Substitutions in an antibody Fv against a HicA family toxin

The target was a HicA family toxin from a type II toxin-antitoxin system of a Deltaproteobacteria bacterium. The binder was an antibody Fv, with residues numbered sequentially along each chain. Those marked VH or VL are the binder's, and all others are the target's.

Target sequence: MARLTTSHAEKIAAKLGITPEKGRKHERVYIRWAGKIIASYGLRRGSRELSHDYVVSQIFITIRQAMDLARCPTSRDEYFETLRMHGHIPRE

Starting Fv: VH: EVQLVESGGGLVKPGGSLRLSCAASGFTFSEDQMNWVRQAPGKGLEWVGRIREKAISYPTDYAAPVKGRFTISRDDSKNTLYLQMNSLKSEDTAVYYCTTPPQPDDDGGGKQYWGQGTLVTVSS VL: QSVLTQPPSVSGAPGQRVTISCTGSSSKKGLGDVVYWYQQLPGTAPKLIIYGNNNRPSGVPDRFSASKSGPSASLAITGLQAEDEADYYCQSYDLRPGYSEVFGTGTKVTVL

Folding the sequences together gives this model.
């Protein structure tokens, strides 16, 4: 079973060098490429463990890729290369 | 309390156009992705498309059968989602729902809101 | 067009367990990593009953559960009750290329 938690969603932001910004109800993580926001996701916190599996559809990767990004083997550059290969950012 | 109310459905001839509206209240509309989902009478659910939130400048995605004919837009100042439908075909006959995406809520459960739907009938 | 296949109907007596499968149309374009389940009572809008593979929204009884194993997902209803008679849909997404969502074909649950 692969499941993305609040902790994974926090570690993804840290891995990408992004400080979450405060919103009205929850924090948001804005992913930028060449100065343009190209993706974002909500960071939800509560009194209980929360599933963040929905984040993968917002940042264009699989749960396996998100876990690898959160933990260790996938770098920031590899994440952006995945986005480039799938057409979410320009090849240049 | 969250509400989504669709309007603008009706009878239209093939080749015609129709614009649907979805009035939203009770949540921060500008921060959420919004979707259109349709259901032909007696049939299953079919995703139509989505529009992303203000922060990423509103990109859209569409199901193949409607791409190039339907346009999703939103006006965050009016808390309203729109579906412009052009070049309508009989297979577009359906109840159209606006929805938020399924997400965890702040209490640890999941949440998703659906409108009551508006009927579009495409018939000569 | 890509679809998620569900059995057209399943039935059970009150108190019994029924399961509803959800499988992709091909091994590579079928079921995404995250599956959602919906209940639609006659004449009403669908209602989310399973979020993120196996999470229940507030108010959904714990006799509803779901699992995902590889290309297949399953919804189980235990302790079947008359009010469970409805249509049930799975939903997933495809992120390659672009973005799309897909609903399952739907399953009518009949309580005998």
């Amino acid at each position: 079973m692969a499941r993305l938690t609040t902790s994974h969603a926090e570690k993804i932001a840290a891995k990408l060098g992004i400080t979450p910004e405060k919103g009205r109800k929850h924090e948001r993580v804005y992913i930028r490429w060449a100065g343009k926001i190209i993706a974002s996701y909500g960071l939800r916190r509560g009194s209980r463990e929360l599933s963040h599996d929905y984040v993968v559809s917002q940042i264009f990767i699989t749960i396996r890729q998100a876990m690898d990004l959160a933990r260790c083997p996938t770098s920031r550059d590899e994440y952006f290369e995945t986005l480039r290969m799938h057409g979410h950012i320009p090849r240049e | 309390e969250v509400q989504l109310v669709e309007s603008g459905g009706g009878l239209v001839k093939p080749g015609g156009s129709l614009r649907l509206s979805c009035a939203a209240s009770g949540f921060t509309f500008s921060e959420d992705q919004m979707n259109w989902v349709r259901q032909a009478p007696g049939k299953g659910l079919e995703w139509v498309g989505r529009i992303r939130e203000k922060a990423i400048s509103y990109p859209t995605d569409y199901a193949a059968p409607v791409k190039g004919r339907f346009t999703i837009s939103r006006d965050d100042s009016k808390n309203t989602l729109y579906l412009q439908m052009n070049s309508l075909k009989s297979e577009d006959t359906a109840v159209y729902y606006c929805t938020t995406p399924p997400q965890p809520d702040d209490d640890g459960g999941g949440k998703q809101y659906w409108g009551q739907g508006t009927l579009v009938t495409v018939s000569s | 067009q890509s679809v998620l296949t569900q059995p057209p109907s399943v039935s059970g007596a009150p108190g019994q367990r029924v399961t509803i499968s959800c499988t992709g149309s091909s091994s590579k374009k079928g079921l995404g990593d995250v599956v959602y389940w919906y209940q639609q009572l006659p004449g009403t809008a669908p209602k989310l009953i399973i979020y993120g593979n196996n999470n229940r929204p507030s108010g959904v009884p714990d006799r509803f559960s779901a699992s995902k194993s590889g290309p297949s997902a399953s919804l189980a209803i235990t302790g079947l009750q008359a009010e469970d008679e409805a249509d049930y849909y799975c939903q997933s997404y495809d992120l390659r290329p672009g973005y799309s969502e897909v609903f399952g074909t739907g399953t009518k649950v009949t309580v005998l």

The site spanned a basic loop around K25, strands carrying Y30 and I37 to S40, the R44 loop, and a partly helical surface from D53 to I63, with H86 alongside. Initially, VH covered the strands and R44, while VL lay over S57, F60, I63 and H86. All structures and binding outcomes here were computed, and none was measured.

Candidate 1. VL Y36K with VL Y51F had a predicted consequence for complex formation: a loss. Both tyrosines had grazed Y54, and VL Y51 also reached S51. The pair introduced a charge and removed hydroxyl groups near the helix, but the variant could not be placed reliably, and neither substitution could be blamed alone.

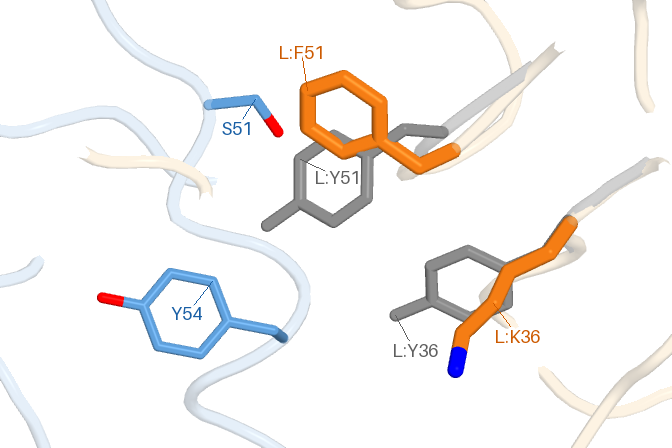
VL Y36K and VL Y51F near S51 and Y54, overlaid on the earlier pose, with old side chains gray, new ones orange and target residues blue. In every panel, a dashed line is a polar contact in that particular model; some don't hold up in repeat predictions, and the text doesn't count them.

Candidate 2. Relative to the best design so far, still the starting Fv, VH P104I with VL Y36M was predicted to bind worse. VH P104, in CDR-H3, had rested against R44 and Y54 and made a backbone hydrogen bond to R44. Isoleucine may have loosened that loop, although the loss of the VL Y36 ring could also have been responsible. No dependable pose emerged.

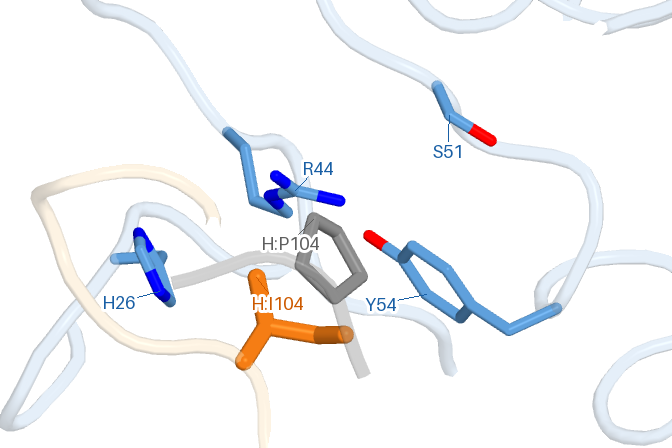
VH P104I with H26, R44, S51 and Y54.

Candidate 3. VH Q103G with VL L95I likely left complex formation unaffected, according to the prediction. Glycine gave up a faint contact with R44, while isoleucine in CDR-L3 kept F60 and added I61. VH K111 also no longer sat near the like-charged K25. These shifts brought no net advantage, and the starting Fv was retained.

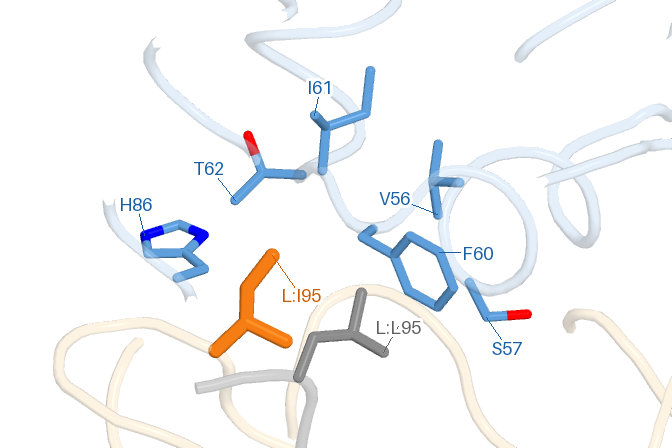
VL L95I with V56, S57, F60, I61, T62 and H86.

Candidate 4. For VL Y36W alone, the computed effect on complex formation was a loss. The tyrosine had only brushed Y54, yet with tryptophan the binding geometry became uncertain. So small a contact did not explain the result; the tyrosine may have supported the surrounding loops in a way that another aromatic ring could not.

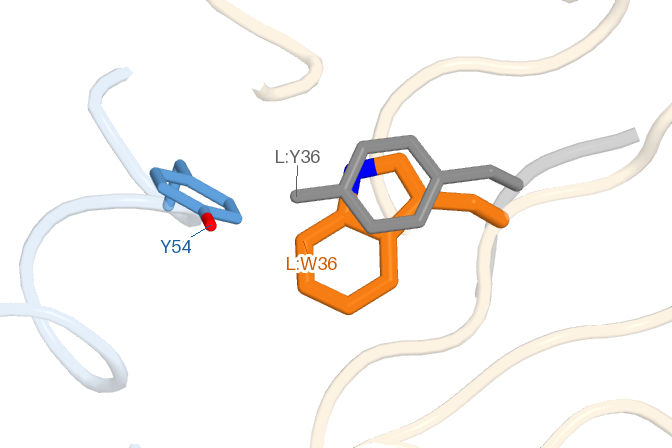
VL Y36W beside Y54.

Candidate 5. Against the best design so far, VH Q33E with VH K111Y was expected to bind worse. VH Q33 had no persistent target contact, and VH K111 lay near the positive K25 and R44. Removing that repulsion looked chemically favorable, but no reliable complex was obtained, and the old contacts did not explain why.

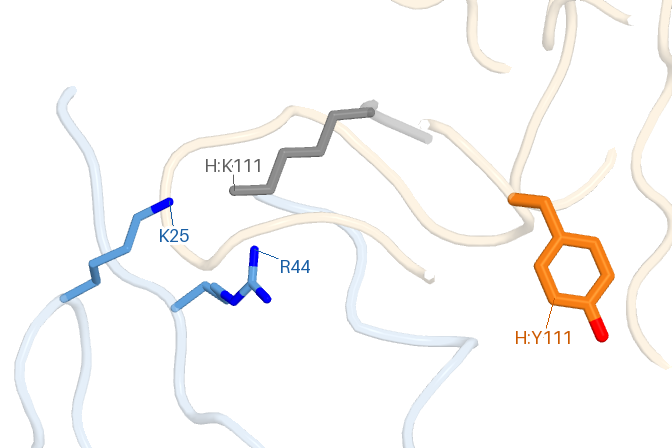
VH K111Y near K25 and R44, overlaid on the earlier pose.

Candidate 6. VH A55K with VH P102F was predicted to leave complex formation about unchanged. VH A55 had touched Y30, whereas VH P102 made no consistent contact. The variant's pose was uncertain, so the tie was weak evidence that either larger side chain fitted. Neither was carried forward.

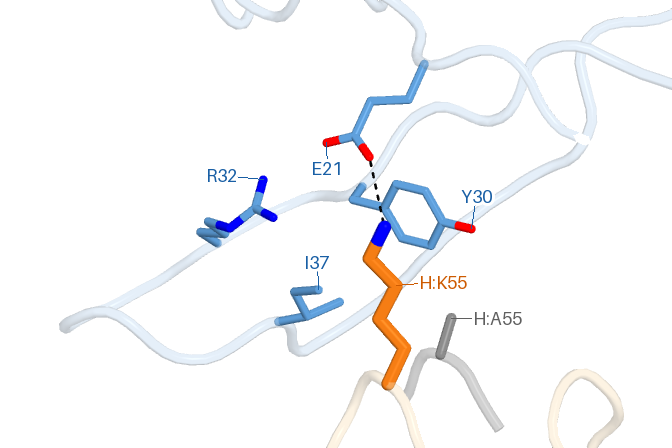
VH A55K with E21, Y30, R32 and I37.

Candidate 7. The modelled consequence of VH I56H for complex formation was a large gain. Like isoleucine, histidine at this CDR-H2 position lay against I37 and A39, but it also hydrogen-bonded to S40, which VH E53 ceased to do. Elsewhere, VH D106 gained a salt bridge with K25. A compact ring with polar nitrogens seemed to suit a strand surface offering both nonpolar side chains and a hydroxyl. This became the best design so far.

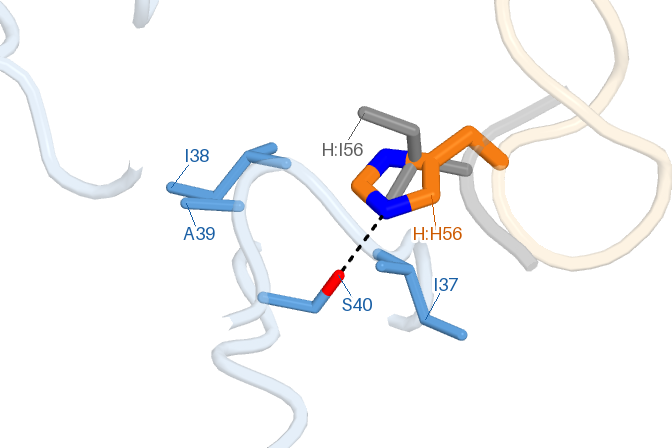
VH I56H with I37, I38, A39 and S40.

Candidate 8. Relative to that design, VH H56Y with VL Y36I was predicted to bind far worse. The pair removed the histidine serving I37, A39 and S40, along with light tyrosine contacts to Y54 and S57, and left no trustworthy pose. Tyrosine may have been too long for the histidine's place, but every earlier candidate altering VL Y36 had also lost ground.

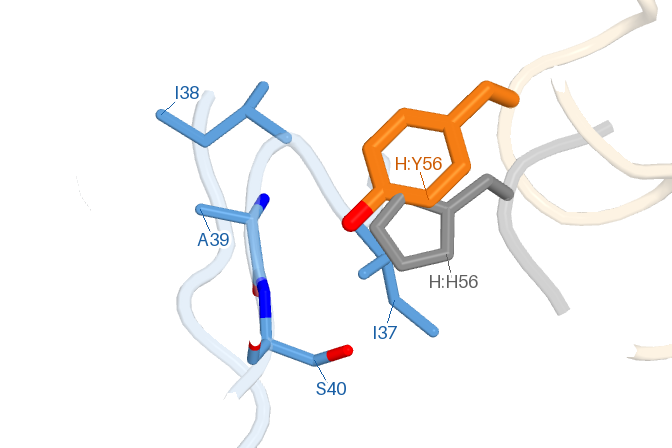
VH H56Y with I37, I38, A39 and S40.

Candidate 9. VH A55P with VL R96F favored complex formation in the prediction. Alanine had by now only skimmed Y30 and I37, whereas proline sat firmly against Y30. Phenylalanine kept the contact that arginine had made with H86. Proline against an aromatic ring and an uncharged ring against histidine were both plausible sources of the gain, and could not be separated. Both joined VH H56 in the best design so far.

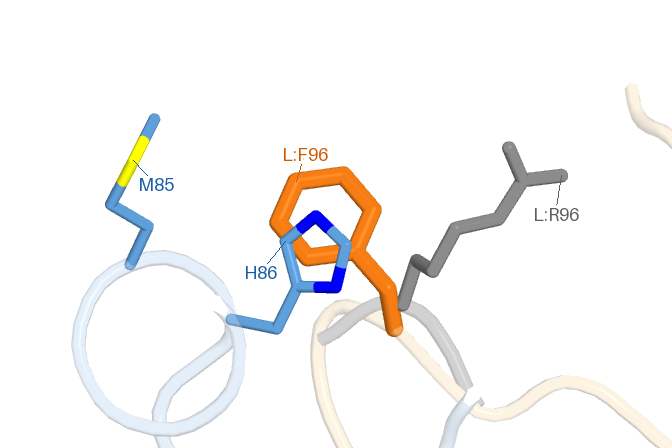
VL R96F with M85 and H86.

Candidate 10. VL L95W had a computed consequence for complex formation: a loss. Tryptophan preserved leucine's contacts with F60 and I61 and its backbone hydrogen bond to H88, adding contact with S57 and a hydrogen bond to the F60 backbone. VL N53 also gained a hydrogen bond to D53. The richer contacts did not account for the outcome. Since isoleucine had been tolerated in candidate 3, the bulk of tryptophan may have carried a cost.

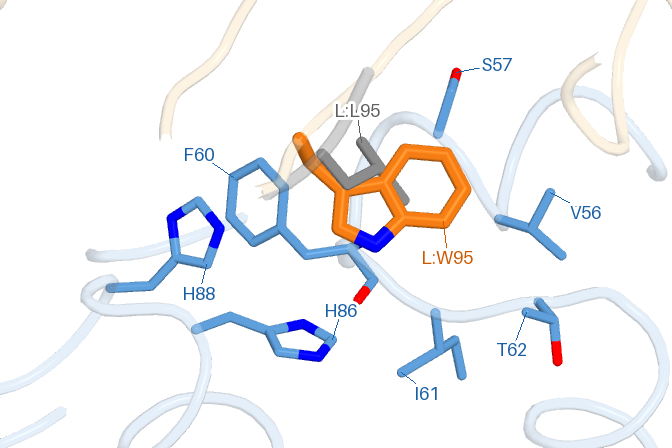
VL L95W with V56, S57, F60, I61, T62, H86 and H88.

Candidate 11. Compared with the best design so far, VH R50W with VH P55M was expected to bind far worse. VH R50 had been at the edge of F60, and VH P55 against Y30. The variant had no well-defined placement. A bulky ring at the base of CDR-H2, or a flexible side chain replacing proline, might have disturbed the loop carrying VH H56.

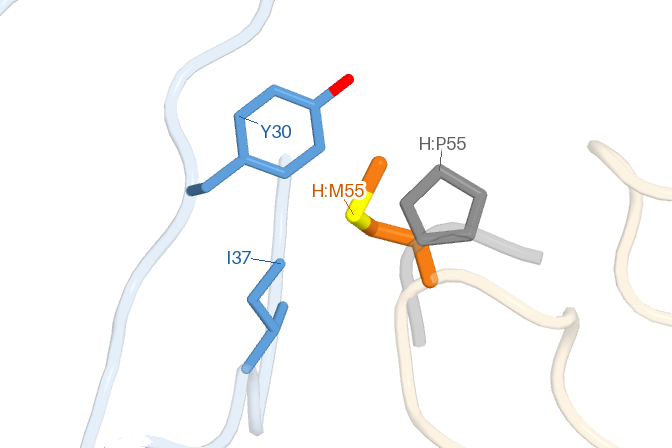
VH P55M with Y30 and I37.

Candidate 12. VL N53E with VL Y99L was predicted to favor complex formation. Tyrosine had made only glancing contact with F60 and H88, while leucine settled against F60. VL L95 gained contact with T62 and lost its backbone hydrogen bond to H88, and VL G98 formed a backbone-to-backbone hydrogen bond with H86. Glutamate, replacing an asparagine that had grazed D53, put like charges close together. A better-seated CDR-L3 may have outweighed that repulsion, though neither substitution was tested alone. Both were kept in the best design so far.

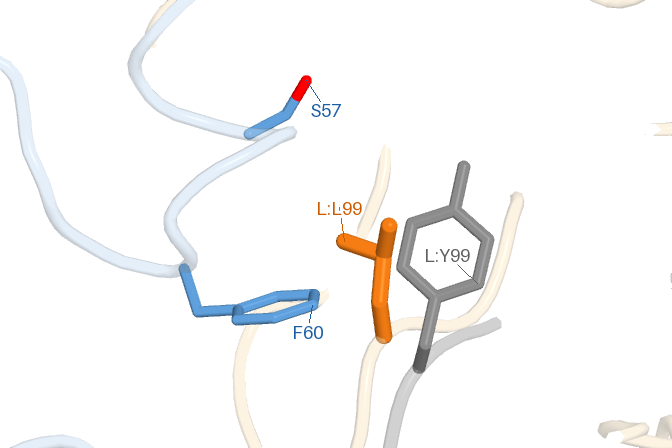
VL Y99L with S57 and F60.

Candidate 13. For VH T28N with VH P104G, the modelled effect on complex formation was a large loss. VH T28, in CDR-H1, had been touching and hydrogen-bonding to R24, and VH P104 had held R44 and Y54. The variant could not be positioned with confidence. As in candidate 2, removing proline may have freed CDR-H3, but again a second substitution clouded the cause.

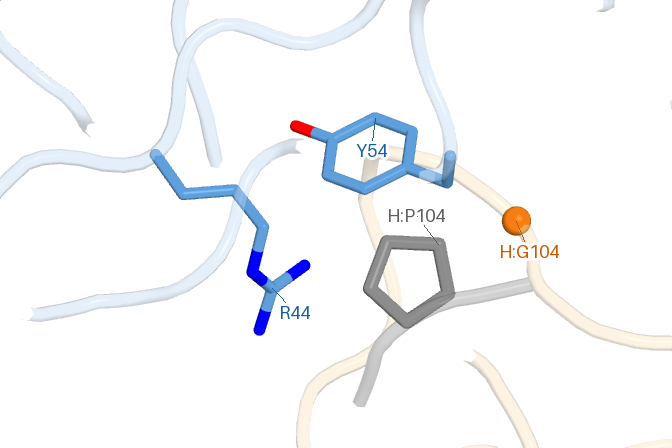
VH P104G near R44 and Y54, overlaid on the earlier pose.

Candidate 14. Relative to the best design so far, VL P97T with VL G98H was predicted to bind far worse. Proline's slight contact with H86 gave way to a backbone hydrogen bond from threonine to H88. Histidine lost glycine's backbone bond with H86 and lay against F60 and I61, which VL L95 relinquished. VL F96 gained a backbone hydrogen bond to H86 and VL L99 reached H88, but VL V34 left D53. The proline-glycine pair had probably shaped a turn that held VL L95 in place.

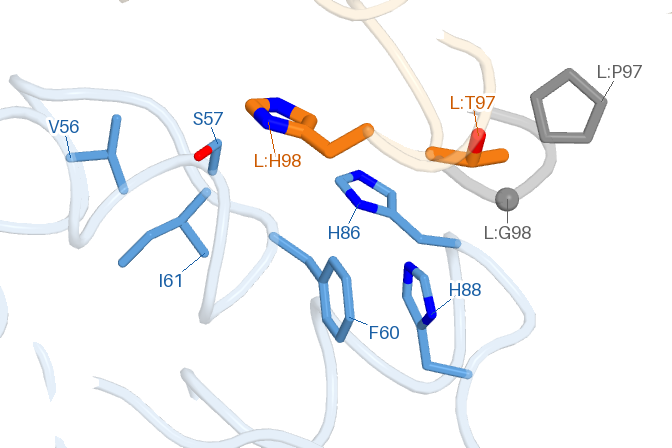
VL P97T and VL G98H with V56, S57, F60, I61, H86 and H88, the earlier binder overlaid on the new pose.

Candidate 15. VL D33F with VL N55F strongly disfavored complex formation in the prediction. VL D33, in CDR-L1, had leaned on I63 and hydrogen-bonded to its backbone, while VL N55 had only approached S51. No credible pose was found. A phenylalanine side chain could not supply the aspartate's hydrogen bond, a possible cause that this pair did not isolate.

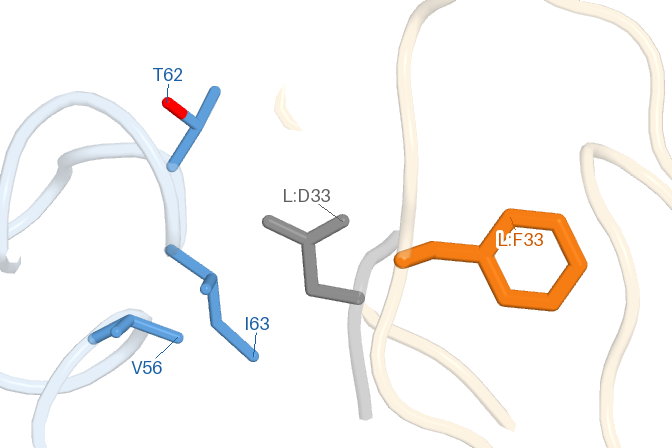
VL D33F near V56, T62 and I63, overlaid on the earlier pose.

The best design overall was candidate 12, carrying VH A55P, VH I56H, VL N53E, VL R96F and VL Y99L. It was predicted to bind far better than the starting Fv, with a confidently modelled interface.

Final Fv: VH: EVQLVESGGGLVKPGGSLRLSCAASGFTFSEDQMNWVRQAPGKGLEWVGRIREKPHSYPTDYAAPVKGRFTISRDDSKNTLYLQMNSLKSEDTAVYYCTTPPQPDDDGGGKQYWGQGTLVTVSS VL: QSVLTQPPSVSGAPGQRVTISCTGSSSKKGLGDVVYWYQQLPGTAPKLIIYGENNRPSGVPDRFSASKSGPSASLAITGLQAEDEADYYCQSYDLFPGLSEVFGTGTKVTVL

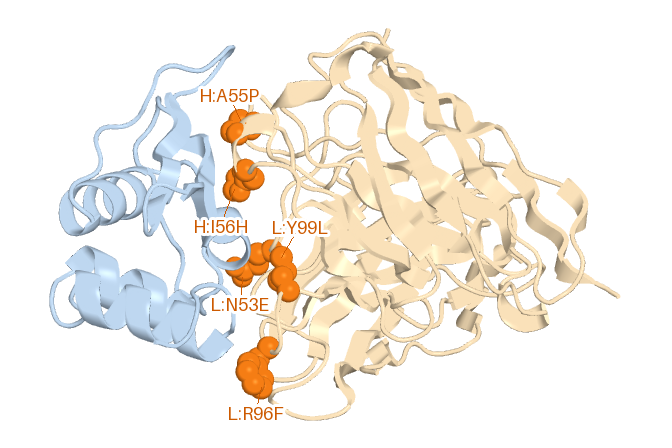
The final complex, with the target pale blue, the binder pale orange and the side chains that differ from the start as orange spheres.

On the VH side, the predictions favored a compact side chain at position 56 that could both cover I37 and A39 and hydrogen-bond to S40; histidine there gave the only gain traced to a single substitution. The best design also placed VH P55 against Y30 and VH P104 against R44 and Y54. It met the basic loop with polar and acidic groups: VH T28 and VH E31 at R24, and VH D106 at K25 and H26.

On the VL side, they favored medium aliphatic side chains at positions 95 and 99 around F60, an aromatic ring at 96 against M85 and H86, and VL D33 bonded to the I63 backbone. They argued against tryptophan at VL 95 and against replacing VL Y36, VH P104 or the VL P97-G98 turn, although much of that evidence came from paired substitutions. Extra contacts or the removal of a like-charge pair did not by themselves ensure better predicted binding.